The surface we are looking at belongs to a YqcC-like domain-containing protein from Shewanella. It is mostly helical: a stretch near the N-terminus offers hydrophobic side chains beside glutamates and glutamines, and a second stretch runs out into a loop. An antibody Fv covers both.

Here is the target: MPYIQTVQLLESLEQQLKINHLWSIQSPSDAELASVAPFACDTLRFEQWLQFIFIPKMSMLIQTQSPLPSKISLAPMAEHVWGNRTELAELTKLLAVLDNLLTGQ

And here is the starting binder: VH: QVQLVQSGAEVKKPGASVKVSCKASGYTSTSAATNWMRQAPGQGLEWMGWIWSGTDLTKYADKFQGRVTFTLDTSISTAYMELSRLRSDDTAVYYCARFNPDLGDALAYWGQGTLVTVSS VL: DVVMTQSPLSLPVTLGQPASISCRSSQSLVLSDRDNGLHWYLQKPGQSPQLLIYKASDRASGVPDRFSGSGSGTDFTLKISRVEAEDVGVYYCMQNYDLPLTFGQGTKLEIK

Every structure and outcome we discuss is a computed prediction, untested by experiment. HC and LC mark the binder's heavy and light chains, each numbered sequentially rather than by an antibody scheme. We compare each variant with the template, meaning the best design so far.

## Variant 1

We begin in CDR-H2 with HC p.Thr55His. The threonine lies against target Glu11 and hydrogen-bonds to it through both backbone and side chain.

This variant is predicted to bind more weakly. Histidine rests on target Leu10 and Ile55 instead, and neighbouring HC Gly54 also loses its bond to Glu11. A small hydroxyl probably suits that carboxylate better than a ring does.

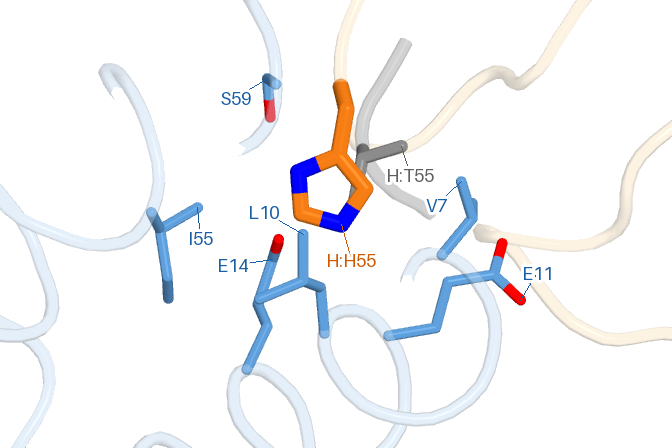
HC p.Thr55His near target Leu10, Glu11 and Ile55, with the old side chain gray, the new one orange and target residues blue. Here and below, any dashes link polar atoms that lie close in one sampled model; only those that persist from model to model count as bonds in the text.

## Variant 2

In the same loop, HC p.Trp52Phe replaces a tryptophan that spans target Val7, Gln8 and Glu11.

Predicted affinity decreases sharply, and the binder can no longer be placed reliably. Presumably the smaller ring cannot cover the same length of helix.

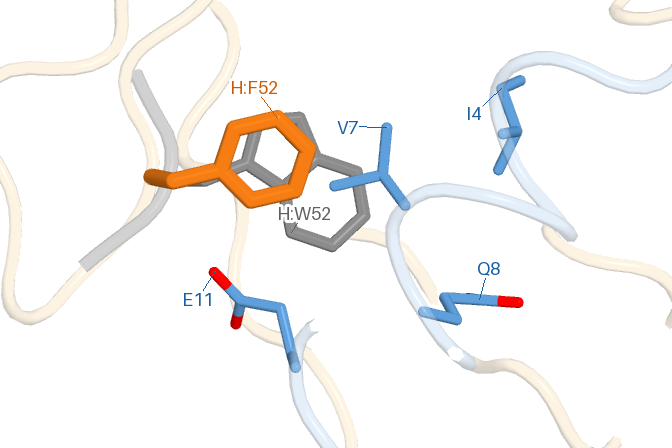
HC p.Trp52Phe, overlaid on the template's pose, with target Val7, Gln8 and Glu11.

## Variant 3

Now consider a pair, HC p.Thr58Asp / LC p.Leu99Phe. The threonine only grazes target Gln63. The leucine, in CDR-L3, nestles against target Tyr3 and Gln65, and its backbone bonds to Gln65.

Together they are predicted to impair binding severely. With no dependable pose, we cannot tell which swap is responsible.

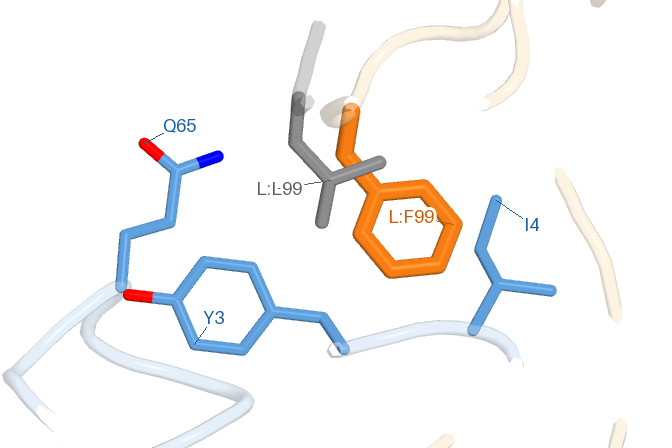
LC p.Leu99Phe with target Tyr3, Ile4 and Gln65.

## Variant 4

HC p.Thr55Glu / LC p.Leu99Trp changes both the threonine that holds target Glu11 and the leucine beside target Tyr3 and Gln65.

We get what is expected to be a much weaker binder, with an uncertain pose. Glutamate may repel Glu11 and tryptophan may be too bulky, but neither is tested alone.

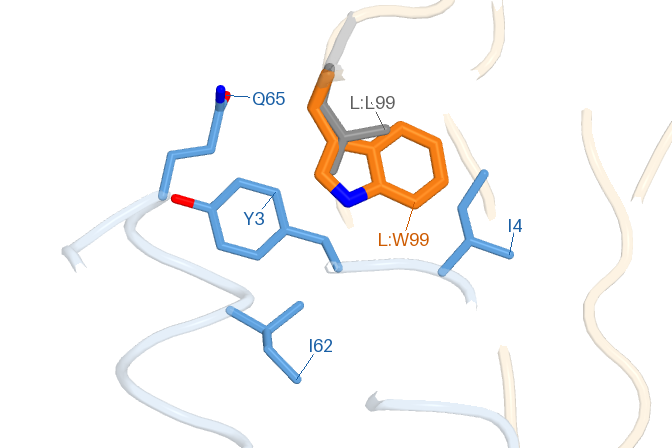
LC p.Leu99Trp, overlaid on the template's pose, with target Tyr3, Ile62 and Gln65.

## Variant 5

LC p.Leu99Gln alters only that leucine, putting an amide next to target Tyr3 and Gln65.

The variant is predicted to bind far more weakly, and no trustworthy pose emerges. This time the effect is isolated, suggesting that leucine's hydrophobic fit matters.

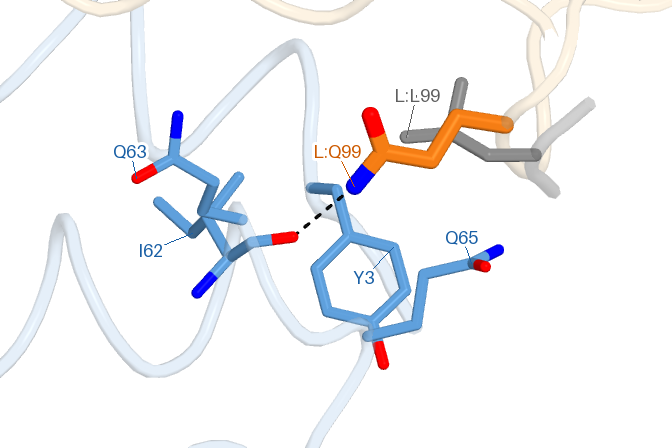
LC p.Leu99Gln with target Tyr3, Gln63 and Gln65.

## Variant 6

Take HC p.Gly54Thr / LC p.Tyr97Asn. The glycine offers target Glu11 a backbone hydrogen bond, while the tyrosine just brushes target Met1.

Predicted affinity increases, and this becomes our template. HC Thr54 keeps the backbone bond, adds side-chain bonds to target Glu11 and Gln15, and leans on Glu11 and Glu14. Nearby, HC Trp52 reaches target Ile4 and HC Thr55 reaches target Leu10. LC Asn97 still hardly meets Met1, so the threonine looks the likelier contributor, although the pair cannot prove it.

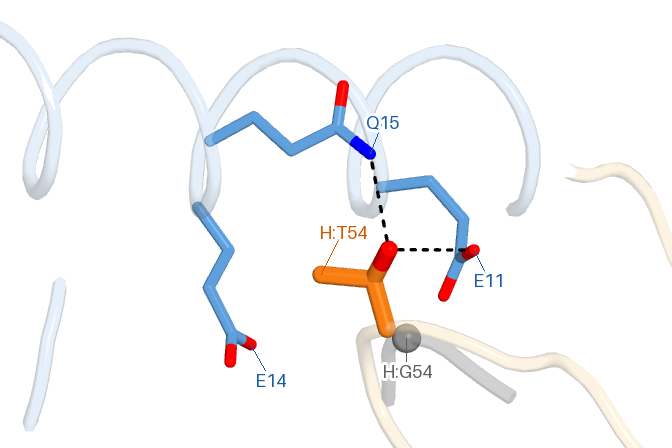
HC p.Gly54Thr with target Glu11, Glu14 and Gln15.

## Variant 7

On this template, LC p.Leu99Tyr puts a phenol where leucine meets target Tyr3 and Gln65.

The swap is predicted to impair binding greatly, leaving no reliable pose to inspect. It seems this site accommodates a branched aliphatic side chain better than a ring or an amide.

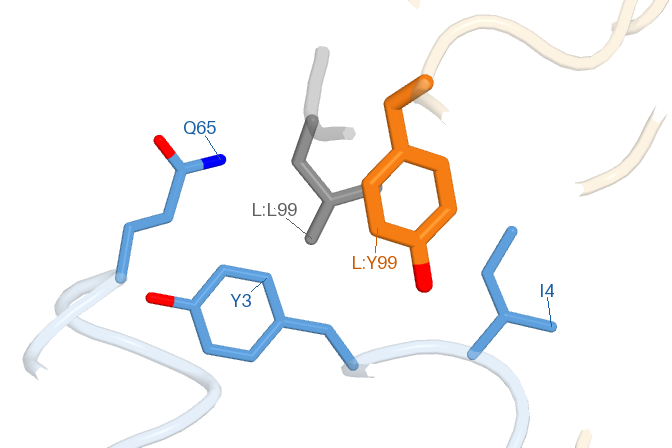
LC p.Leu99Tyr with target Tyr3, Ile4 and Gln65.

## Variant 8

Next comes HC p.Asp105Asn / LC p.Arg34Gly. The aspartate, in CDR-H3, touches target Ile4 and hydrogen-bonds to Gln8. The arginine, in CDR-L1, has no lasting contact with the target.

This variant is predicted to bind more tightly, so both swaps join the template. Asparagine keeps the same contacts and glycine gains none, which leaves the improvement unexplained.

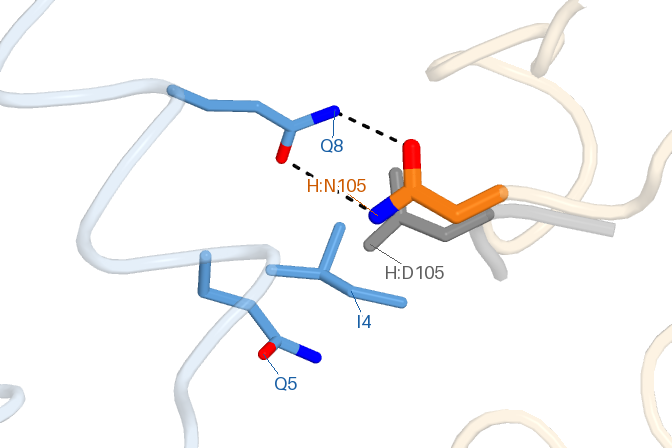
HC p.Asp105Asn with target Ile4, Gln5 and Gln8.

## Variant 9

Back in CDR-H2, we have HC p.Thr54Arg / HC p.Thr58Ile. The first threonine engages target Glu11, Glu14 and Gln15, and the second now makes a backbone bond to target Gln63.

Predicted affinity decreases, and the template stands. Arginine still bonds to Gln15 but gives up the Glu14 contact and the side-chain bond to Glu11, while isoleucine merely skims Gln63. Either loss could account for the result.

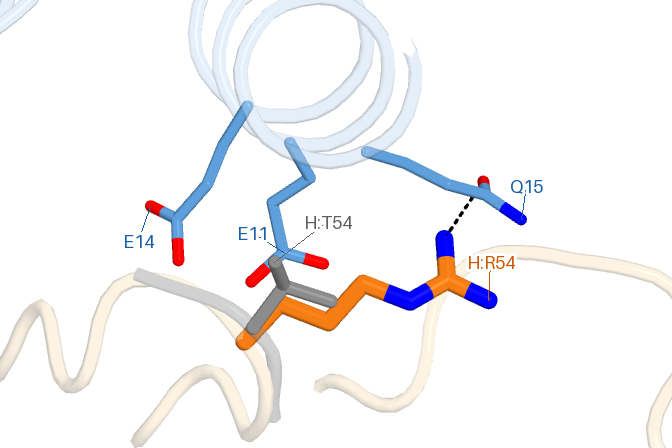
HC p.Thr54Arg with target Glu11, Glu14 and Gln15.

## Variant 10

LC p.Asp98Ile replaces a CDR-L3 aspartate in glancing contact with target Met1 and Tyr3.

This is expected to be a far weaker binder. Isoleucine makes no persistent contact, but so small a loss hardly explains the effect. Perhaps the aspartate helps shape the loop that presents LC Leu99.

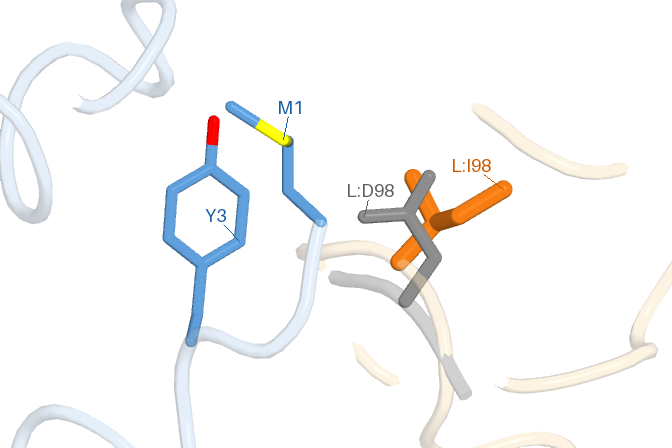
LC p.Asp98Ile with target Met1 and Tyr3.

## Variant 11

What about HC p.Asn105Phe? The asparagine sits on target Ile4 and hydrogen-bonds to Gln8.

Predicted affinity is essentially unchanged, so we keep asparagine. Phenylalanine lies across target Ile4, Gln5 and Gln8, and that broader contact may offset the missing hydrogen bond.

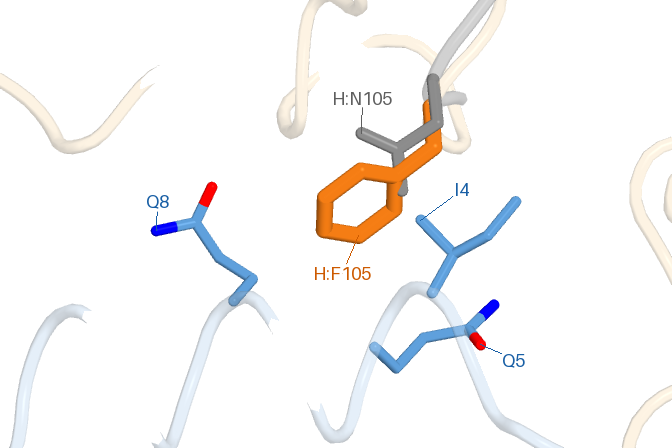
HC p.Asn105Phe with target Ile4, Gln5 and Gln8.

## Variant 12

HC p.Asp56Arg reverses the charge of a CDR-H2 residue that scarcely reaches target Glu11.

The swap is predicted to improve binding and enters the template. Arginine is just as peripheral, but the backbone of HC Thr30 gains a bond to target Gln15. Replacing a negative charge near the target's glutamates plausibly eases repulsion.

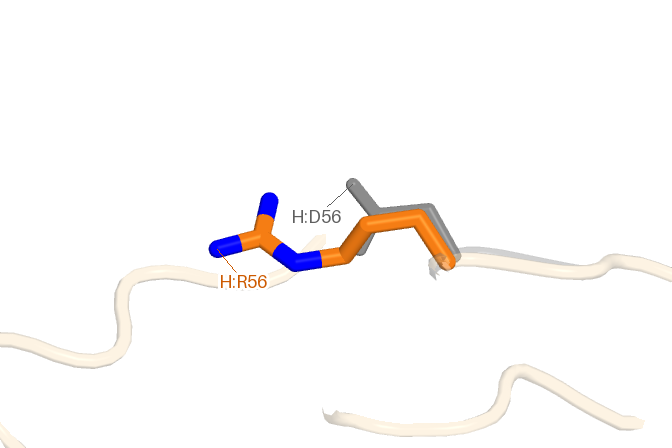
A close-up of HC p.Asp56Arg, with no target residue near enough to draw.

## Variant 13

In CDR-L3, LC p.Asn96Lys / LC p.Asn97His changes one asparagine lying against target Ile4 and another at the fringe of target Met1.

The pair is predicted to bind much more weakly. Local contacts look the same, though HC Thr30 loses its backbone bond to target Gln15. The contacts explain little here; a charge beside hydrophobic Ile4 is one possible cost.

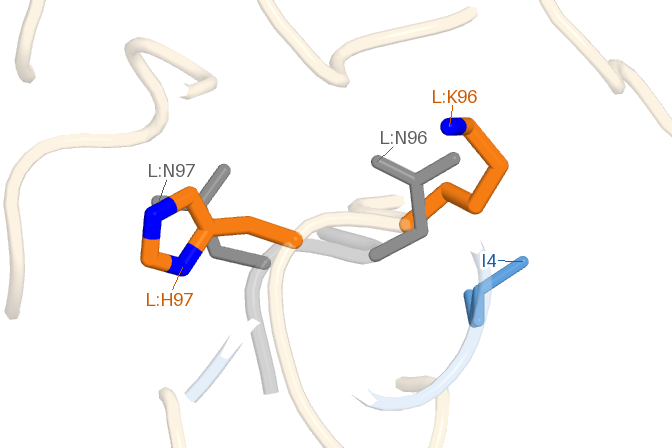
LC p.Asn96Lys / LC p.Asn97His with target Ile4.

## Variant 14

HC p.Thr54Asn trades one polar side chain for another. The threonine bonds to target Glu11 and Gln15 and fits against both, as well as Glu14.

Predicted affinity decreases steeply. Asparagine engages only Glu11, and HC Thr30 also loses its bonds to Gln15. Threonine's branched shape probably lets it bridge these turns of the helix.

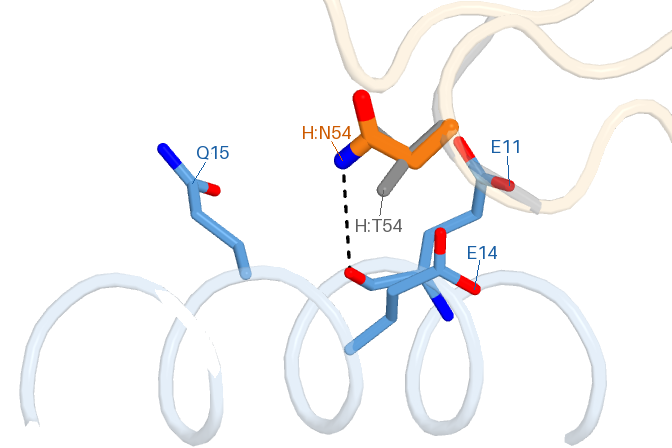
HC p.Thr54Asn with target Glu11, Glu14 and Gln15.

## Variant 15

HC p.Trp50Val / HC p.Thr54Lys replaces a tryptophan resting on target Ile4, along with the threonine spanning target Glu11, Glu14 and Gln15.

This variant is expected to be a much weaker binder. Valine falls short of the target, and lysine retains only Glu11. HC Thr30 lets go of target Gln15, and HC Trp52 of target Gln8. New contacts from LC Ser32 to target Gly104 and from LC Leu99 to Ile4 apparently cannot compensate, and both swaps may contribute.

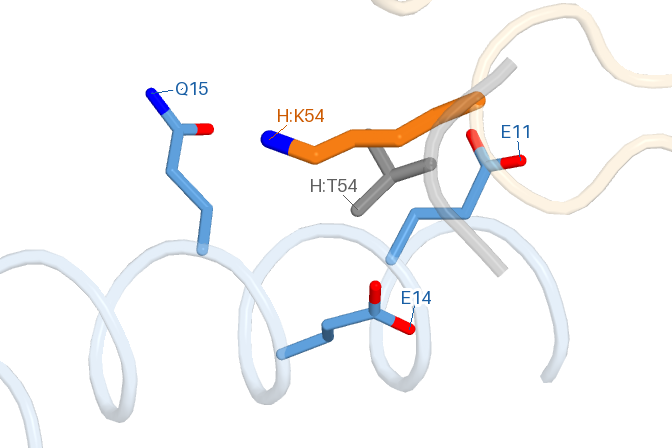
HC p.Thr54Lys with target Glu11, Glu14 and Gln15.

## What the target asks for

The best design overall is variant 12, carrying HC p.Gly54Thr / HC p.Asp56Arg / HC p.Asp105Asn / LC p.Arg34Gly / LC p.Tyr97Asn. It is predicted to bind far more tightly than the start, with a confidently modelled interface.

Here is its sequence: VH: QVQLVQSGAEVKKPGASVKVSCKASGYTSTSAATNWMRQAPGQGLEWMGWIWSTTRLTKYADKFQGRVTFTLDTSISTAYMELSRLRSDDTAVYYCARFNPDLGNALAYWGQGTLVTVSS VL: DVVMTQSPLSLPVTLGQPASISCRSSQSLVLSDGDNGLHWYLQKPGQSPQLLIYKASDRASGVPDRFSGSGSGTDFTLKISRVEAEDVGVYYCMQNNDLPLTFGQGTKLEIK

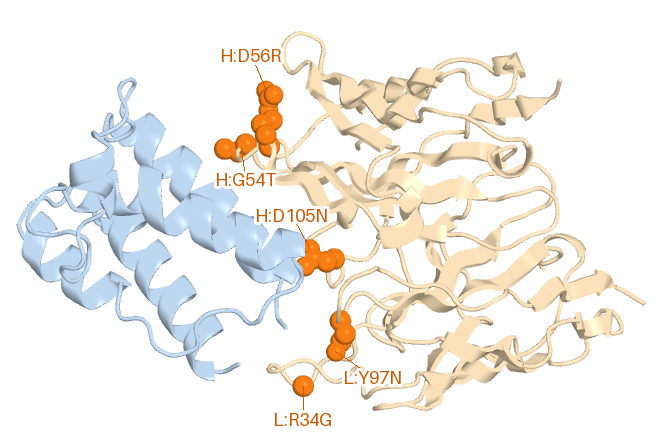
The whole final complex, with the target pale blue, the binder pale orange and side chains that differ from the start as orange spheres.

So what do the predictions favor? Around target Glu11 and Gln15, they favor compact hydroxyl side chains, namely threonines at HC 54 and 55, with arginine rather than aspartate at HC 56. Over target Ile4 and Val7, they favor a broad aromatic surface, supplied by HC Trp52 alongside HC Trp50 and the untested HC Phe99. HC 105 accepts either an amide or a phenyl ring.

Toward target Gln63 and Gln65, HC Leu57, Thr58 and Lys59 carry contacts, and the predictions favor leucine at LC 99, against target Tyr3, with aspartate beside it at LC 98. They argue against longer side chains at HC 54 and 55, a smaller ring at HC 52, and aromatic or polar replacements for LC Leu99.